The target is a DUF4258 domain-containing protein from Paenibacillus, or possibly one domain of it.

Target sequence: MKERQKGYARKALDKKFVRLVPDEEEQLDIGFADDIEREDSYSWVYEYKGKWVMLTYHLDTKEVMVSVAKTRQAF

Starting nanobody, numbered sequentially along the chain: QVQLQESGGGLVAAGGSLRLSCAASGNSFEILIMGWYRQAPGKERELVASITIFGDTKYADSVKGRFTISRDNAKNTVYLAMASLKPEDTAVYYCAADLSRGRVSDDDSDDDYYYWGQGTQVTVSS

Folding the sequences together gives this model.
């Protein structure tokens, strides 16, 4: 993934992230466990309120997919 | 392909209460966020309240302490309990939903990522 495309991905992921975590203090306290770069997608993984969340931006569709699971291994 | 159907609007005297409902159907993806927006004549549409799949809520300052958003997961339905209504609350109220999959632009205009209902009129008489 080119650096410019990754910049677009980060903006899209951030927009979805702040909608899911509306409290600004919690936003700052969340550390992303994984930063997964693939040829056609870019993902963030974090734990929130006892669940694991993966946000994935897809380059070809310009869509964000959100997956929620009890365990990180489900991803 | 998500259909949102609002109900519960109407005419009410100042100080009164209403409960809005919005039922979602036809969704192939989980609904991450549901919420209510309102638009009064000559004004821009504004967020009233939203609730996430995690139960996090957000309220406009003008409605805090008077309005309560809640969600019934079994029915895919969001509610807005409106108390101590004022004439300033008069508006068309729109339900909105954000899904677990959707297009997100790289600019600041992202209204395209919510699905919207047709709206329900709330009129508060003095």
């Amino acid at each position: 993934m080119k650096e410019r495309q990754k910049g677009y991905a980060r903006k899209a992921l951030d927009k979805k992230f702040v909608r899911l975590v509306p409290d600004e203090e919690e936003q700052l306290d969340i550390g992303f466990a994984d930063d997964i770069e693939r040829e056609d997608s870019y993902s963030w993984v974090y734990e929130y309120k006892g669940k694991w969340v993966m946000l994935t931006y897809h380059l070809d569709t310009k869509e964000v997919m959100v997956s929620v699971a009890k365990t990180r291994q489900a991803f | 392909q998500v259909q949102l159907q609002e109900s519960g609007g109407g005419l009410v005297a100042a100080g009164g209460s209403l409960r809005l409902s919005c039922a979602a159907s036809g969704n192939s993806f989980e609904i991450l966020i549901m919420g209510w927006y309102r638009q009064a004549p000559g004004k821009e549409r504004e967020l009233v309240a939203s609730i996430t799949i995690f139960g996090d809520t957000k309220y406009a300052d003008s409605v805090k302490g008077r309005f309560t958003i809640s969600r019934d997961n079994a029915k895919n339905t969001v509610y807005l309990a409106m108390a101590s209504l004022k004439p300033e609350d008069t508006a068309v109220y729109y339900c909105a939903a954000d899904l677990s999959r959707g297009r997100v632009s790289d600019d600041d205009s992202d209204d395209d990522y919510y699905y919207w209902g047709q709206g329900t009129q709330v009129t508060v008489s003095s």

All structures and binding outcomes here are computed predictions, not measurements.

## Design 1: positions 54 and 100

With binder Phe54 to Leu and Ser100 to Leu, predicted binding worsens sharply. In CDR2, Phe54 rests against the target's Tyr48, Lys51, Val53 and Val68, while the smaller leucine reaches only Tyr48. In CDR3, position 100 keeps its backbone hydrogen bond and packing with target Val66. The lost ring is therefore the likelier cause, and the starting nanobody remains the reference.

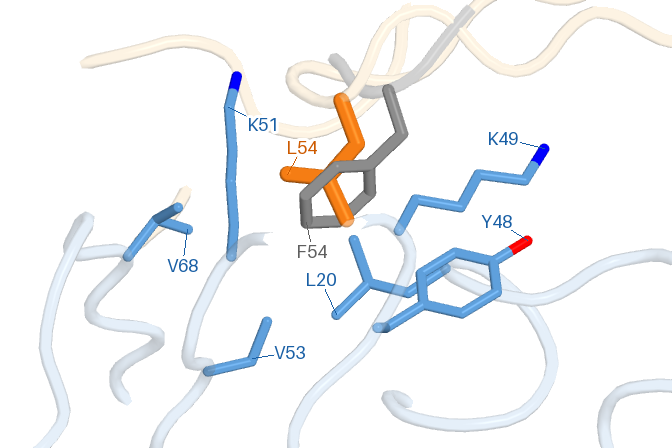
Phe54 to Leu near target Tyr48, Lys51, Val53 and Val68, with the old side chain gray, the new one orange and target residues blue. Throughout, dashed lines are the polar contacts of just the one model drawn; the text goes by what most predictions agree on, which may be fewer bonds.

## Design 2: positions 102 and 107

If Gly102 to Thr and Asp107 to Val are applied to CDR3, binding is expected to go up. Thr102 keeps glycine's backbone hydrogen bond to target Val64 and adds a hydrogen bond to target Lys16. Asp107 offers only a backbone bond to target Lys15; valine retains it, adds another to Tyr8, and settles against the target's helical Tyr8, Lys11 and Ala12. Either replacement could be responsible, and both enter the reference.

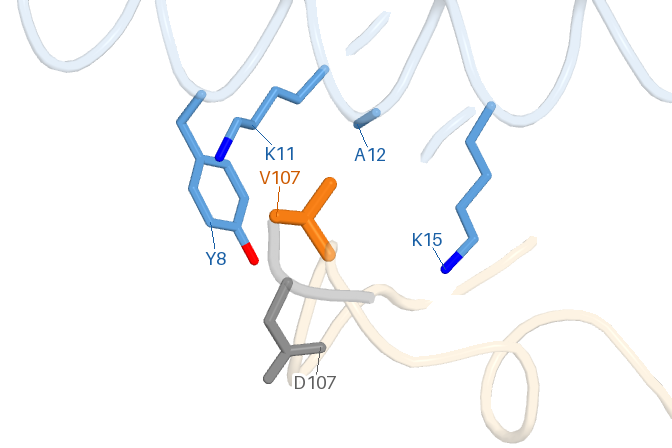
Asp107 to Val beside target Tyr8, Lys11, Ala12 and Lys15.

## Design 3: positions 54 and 105

Introducing Phe54 to Tyr and Ser105 to Ala is predicted to weaken binding greatly. Position 105 only grazes target Tyr8 with either residue. Tyr54, however, loses phenylalanine's hold on target Tyr48 and Lys51 and merely brushes Val53 and Val68. The added hydroxyl may fit this patch poorly, so being aromatic seems insufficient.

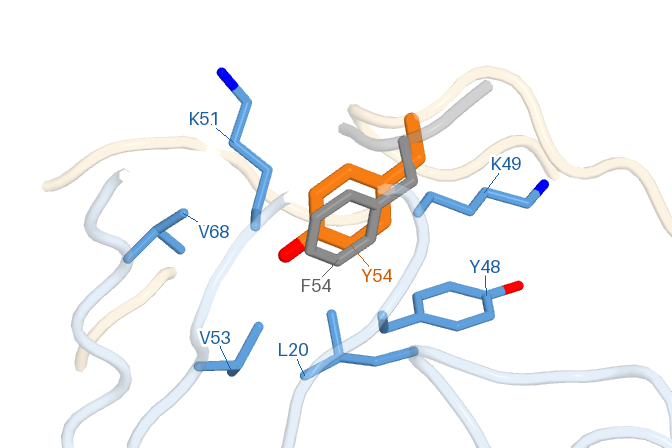
Phe54 to Tyr among target Tyr48, Lys51, Val53 and Val68.

## Design 4: positions 52 and 102

In the variant with Thr52 to Met and Thr102 to Arg, the modelled interaction is much weaker. No reliable pose emerges, so the new contacts are unknown. In the reference, Thr52 touches target Leu20 and Thr102 hydrogen-bonds to target Lys16. Both replacements are longer, and arginine could be repelled by that lysine.

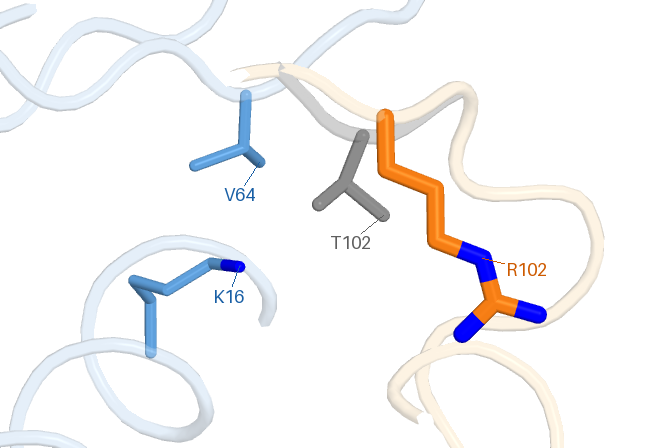
Thr102 to Arg with target Lys16 and Val64.

## Design 5: positions 33, 98 and 100

The binder with Ile33 to Trp, Asp98 to Glu and Ser100 to Ile is predicted to fall far short of the reference. In CDR1, Trp33 keeps isoleucine's contact with target Arg19 but loses Leu20. In CDR3, Glu98 preserves the salt bridges to target Lys16 and Arg19, and Ile100 preserves the contacts with target Val66. Binder Phe54 shifts from target Lys51 toward Leu20, but these modest changes do not explain so large a drop.

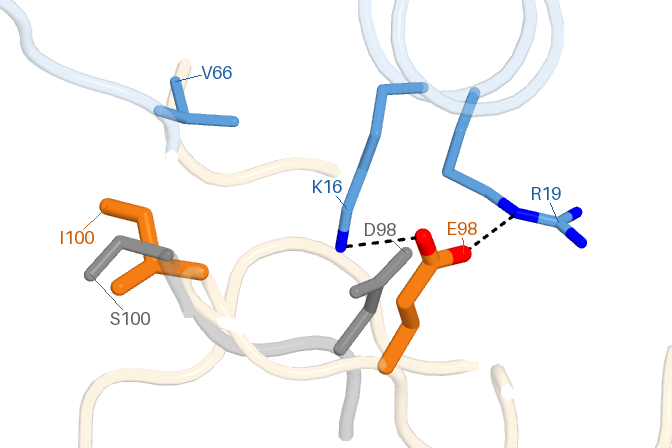
Ser100 to Ile and Asp98 to Glu beside target Lys16, Arg19 and Val66.

## Design 6: positions 32 and 54

Leu32 to Ile with Phe54 to Leu is a probable impairment, by prediction. Ile32, in CDR1, retains leucine's contacts with target Leu20 and Val66 and adds Lys16. Leu54 holds target Tyr48 and Lys51 but misses Val53 and Val68, and CDR3 loses some packing against the target's strand. As in design 1, leucine seems to cover too little of the surface that phenylalanine fills.

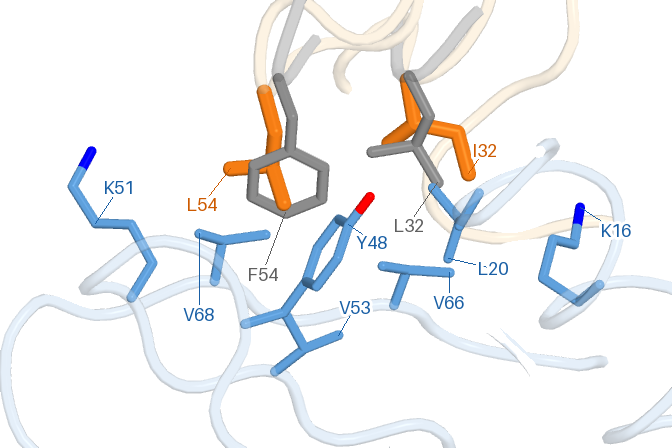
Phe54 to Leu and Leu32 to Ile with target Lys16, Leu20, Tyr48, Lys51, Val53, Val66 and Val68.

## Design 7: positions 33, 52 and 58

With Ile33 to Trp, Thr52 to Asn and Lys58 to Thr, predicted binding improves. Where Thr52 simply touches target Leu20, the amide of Asn52 hydrogen-bonds to the backbone of target Arg19 and Leu20, at the end of the helix. Thr58 meets target Pro22, whereas lysine has no lasting partner. Trp33 again lies against target Arg19 and gives up Leu20; its presence in design 5 as well shows how hard it is to judge one replacement within a group. All three join the reference.

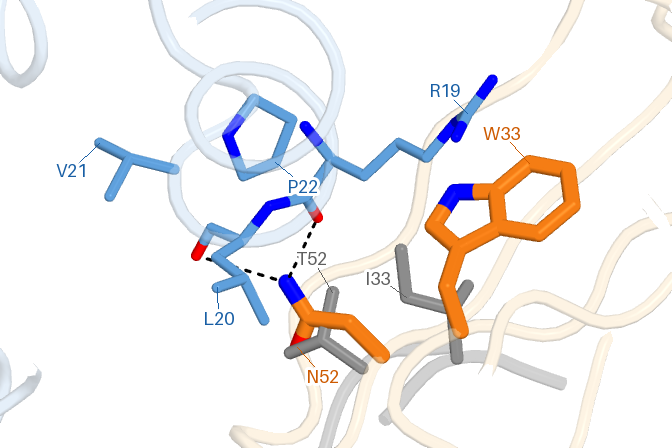
Thr52 to Asn and Ile33 to Trp along target Arg19, Leu20, Val21 and Pro22.

## Design 8: positions 33, 52 and 56

If Trp33 to Val, Asn52 to Phe and Asp56 to Glu are applied, binding is expected to go down steeply. Val33 hardly reaches target Arg19. Phe52 touches target Pro22, but its ring cannot make asparagine's hydrogen bonds. Glu56 keeps the hydrogen bond to target Tyr48, yet loses Pro22 and touches Lys49 without aspartate's salt bridge. Any of these losses could matter, and the last suggests that side-chain length counts alongside charge.

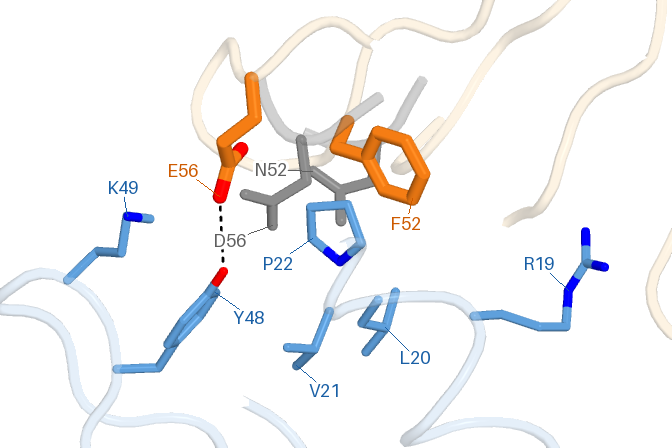
Asp56 to Glu and Asn52 to Phe near target Arg19, Leu20, Pro22, Tyr48 and Lys49.

## Design 9: positions 56 and 98

If Asp56 to Ser and Asp98 to Tyr are introduced, modelled binding weakens drastically. The complex cannot be placed with confidence. In the reference, Asp56 pairs with target Lys49, and Asp98 with target Lys16 and Arg19. Neutral side chains cannot form these salt bridges, so a plausible reading is that CDR2 and CDR3 each lose an anchor.

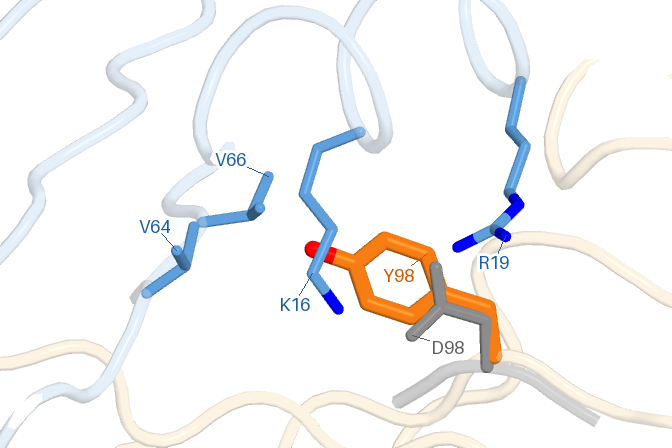
Asp98 to Tyr, laid onto the earlier design's pose, with target Lys16, Arg19, Val64 and Val66.

## Design 10: positions 32 and 113

In the variant with Leu32 to Phe and Tyr113 to Leu, the predicted interaction is strengthened. Phe32 keeps target Leu20 and Val66 and also reaches Lys16, bridging helix and strand. Ile32 touches the same residues in design 6, so the extra contact alone is no guarantee. In CDR3, Leu113 lies against target Arg19 where tyrosine lies against Lys15, and binder Phe54 regains target Val53. Both new side chains may suit the nonpolar stems of lysine and arginine, and both are carried into the reference.

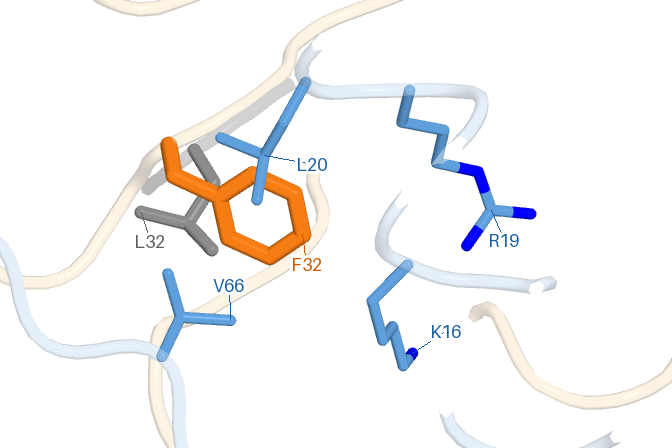
Leu32 to Phe among target Lys16, Arg19, Leu20 and Val66.

## Design 11: positions 56 and 102

The binder with Asp56 to Leu and Thr102 to Asp is predicted to underperform the reference. Leu56 touches target Pro22, Tyr48 and Lys49 but cannot supply aspartate's hydrogen bond or salt bridge. Asp102 turns threonine's hydrogen bond with target Lys16 into a salt bridge. That may be little compensation, since binder Asp98 and Asp112 already pair with this lysine.

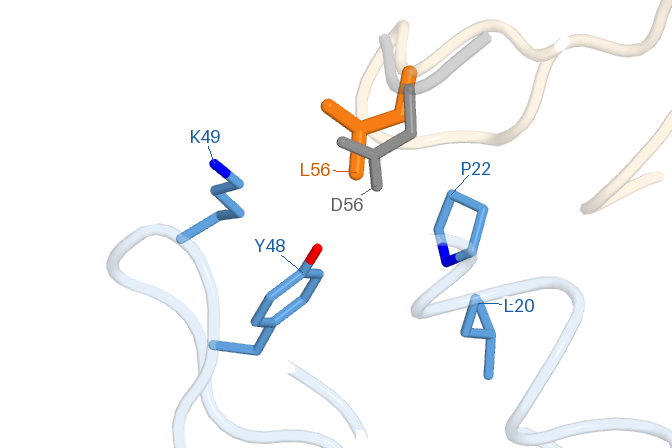
Asp56 to Leu beside target Pro22, Tyr48 and Lys49.

## Design 12: positions 53 and 58

Ile53 to Leu with Thr58 to Ser is a probable wash in predicted binding. In CDR2, Leu53 only skims target Leu20 and Val68, where isoleucine sits firmly against Leu20, and Ser58 loosens the contact with target Pro22. These contacts appear tolerant of conservative changes. The reference keeps Ile53 and Thr58.

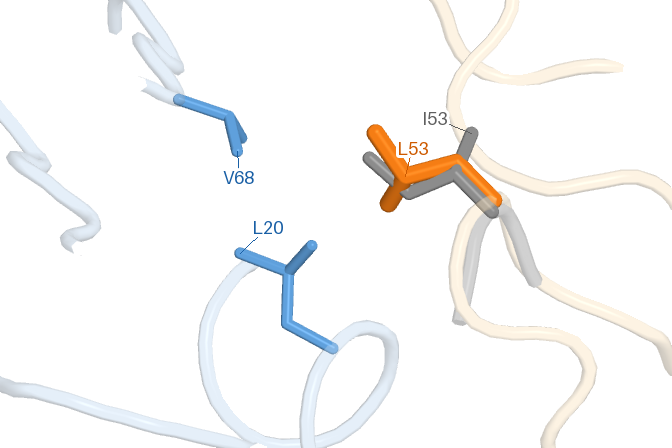
Ile53 to Leu near target Leu20 and Val68.

## Design 13: positions 103, 110 and 112

With Arg103 to Thr, Asp110 to Glu and Asp112 to Asn, all in CDR3, predicted binding worsens greatly. The binder's pose moves. Thr103 lacks arginine's contact with target Lys62, and position 110 remains marginal, grazing target Lys51 instead of Lys15. Asp112 forms salt bridges with target Lys16 and Arg19, whereas Asn112 finds no stable partner. Losing that charge may help dislodge the loop.

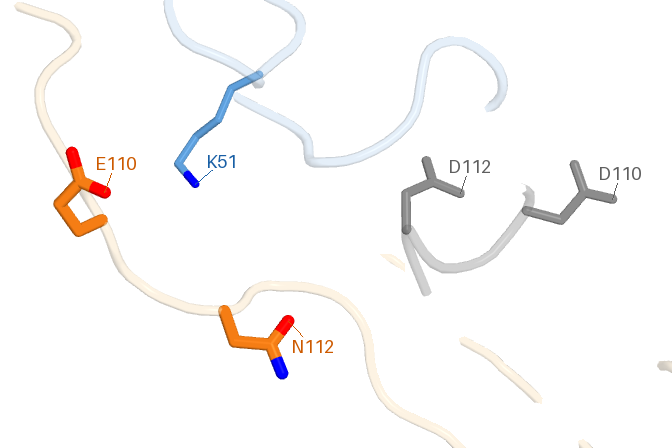
Asp112 to Asn and Asp110 to Glu with target Lys51, the old binder laid onto the new pose.

## Design 14: positions 98 and 103

If Asp98 to Gln and Arg103 to Gln are applied, binding is expected to drop a long way. Gln98 hydrogen-bonds to target Arg19, but the salt bridges to Arg19 and Lys16 disappear. Gln103 leaves target Lys62 for a hydrogen bond to the backbone of Thr61. Since Glu98 also belongs to a poor design, position 98 may need both aspartate's charge and its short reach.

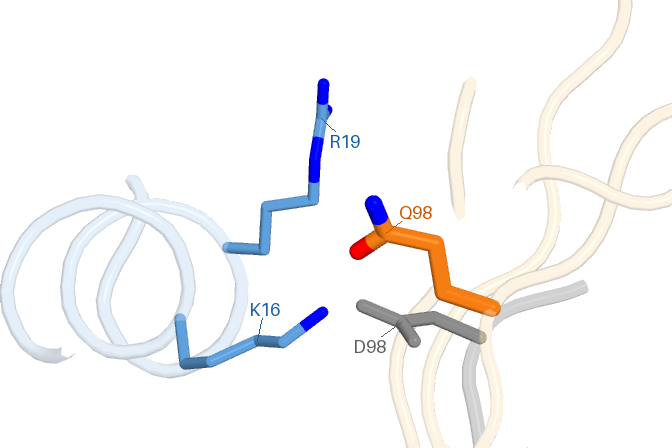
Asp98 to Gln facing target Lys16 and Arg19.

## Design 15: positions 54, 102 and 104

Introducing Phe54 to Val, Thr102 to Arg and Val104 to Glu is predicted to weaken binding severely. Val54 retains only target Tyr48 from phenylalanine's broad patch. Arg102 loses the hydrogen bond to target Lys16 and brings positive charge close to Lys16 and Arg19, supporting the repulsion suspected in design 4. Glu104 keeps valine's contacts with target Ala12 and Val64, loses Lys15 and gains a salt bridge to Lys16, apparently too little to offset the rest.

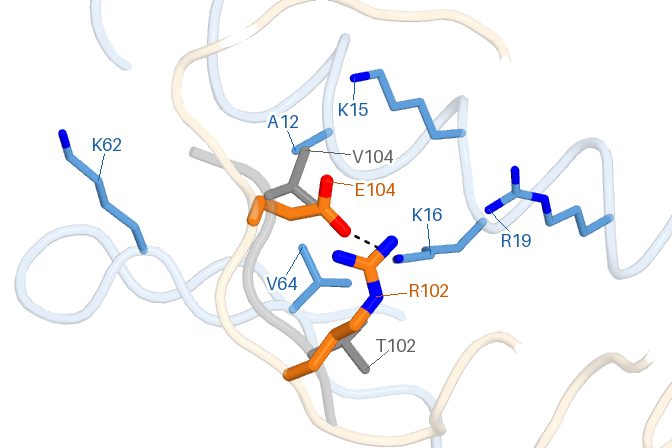
Val104 to Glu and Thr102 to Arg near target Ala12, Lys15, Lys16, Arg19 and Val64.

## Design 16: positions 100 and 102

In the variant with Ser100 to Thr and Thr102 to Tyr, the modelled interaction is weakened. Both positions keep their backbone bonds to the target's strand, at Val66 and Val64 respectively, and Tyr102 rests against target Lys16 while still hydrogen-bonding to it. Elsewhere, binder Phe54 loses target Lys49 and binder Val104 loses target Lys15. The added bulk may disturb the fit, though the local contacts show no clear cause.

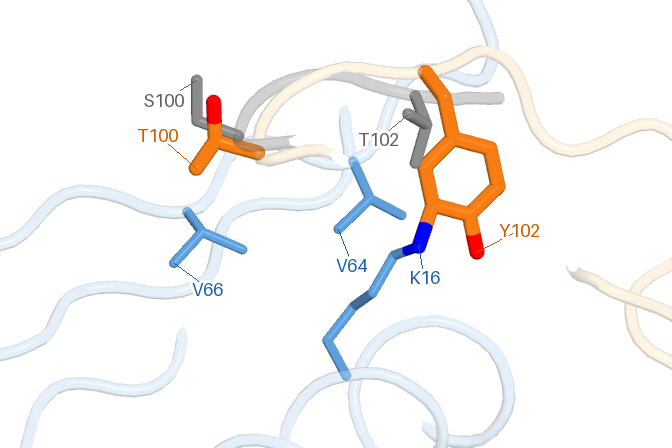
Thr102 to Tyr and Ser100 to Thr with target Lys16, Val64 and Val66.

## Design 17: positions 33 and 103

The binder with Trp33 to Ile and Arg103 to Pro is predicted to trail the reference badly. Ile33 still touches target Arg19, while Pro103 meets target Glu63 instead of Lys62. The nearby binder residues Arg101 and Val104 lose their contacts with target Met65 and Lys15, respectively. Proline may distort this stretch, but threonine and glutamine also appear in poor designs, so losing arginine itself could matter.

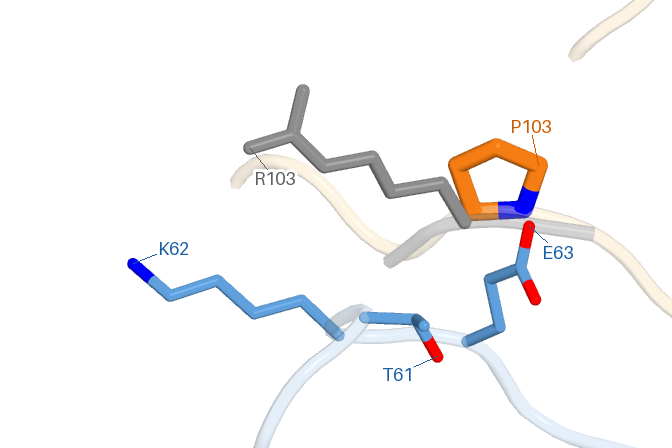
Arg103 to Pro beside target Thr61, Lys62 and Glu63.

## What the target wants

Design 10 is the best overall and is predicted to bind far better than the start. It carries Leu32 to Phe, Ile33 to Trp, Thr52 to Asn, Lys58 to Thr, Gly102 to Thr, Asp107 to Val and Tyr113 to Leu.

Final sequence: QVQLQESGGGLVAAGGSLRLSCAASGNSFEIFWMGWYRQAPGKERELVASINIFGDTTYADSVKGRFTISRDNAKNTVYLAMASLKPEDTAVYYCAADLSRTRVSDVDSDDDLYYWGQGTQVTVSS

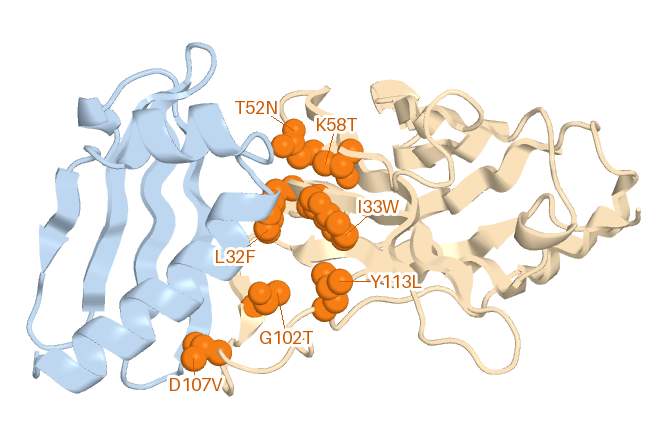
The whole final complex, target pale blue and binder pale orange, with side chains that differ from the start as orange spheres.

Because the replacements come in groups, preferences at single positions remain inferences. The predictions favor a CDR3 that runs along the target's strand, with binder Ser100, Thr102 and Val104 making backbone bonds to target Val66, Val64 and Lys62. Small polar side chains suit 100 and 102, while binder Arg101 pairs with target Glu63 and binder Arg103 lies against target Lys62.

On the target's positively charged helix, they favor binder aspartates at 98 and 112 facing Lys16 and Arg19, with nonpolar cover from binder Phe32, Trp33, Val104, Val107 and Leu113. In CDR2, they favor Asn52 for the target backbone at Arg19 and Leu20, Phe54 for the patch around target Tyr48, Lys51 and Val53, and Asp56 for target Tyr48 and Lys49. Binder positions 53 and 58 allow some latitude.

The predictions argue against shrinking Phe54 or adding a hydroxyl to it, neutralizing or lengthening Asp56 and Asp98, neutralizing Asp112, enlarging Ser100, placing charge or bulk at 102, and replacing Arg103.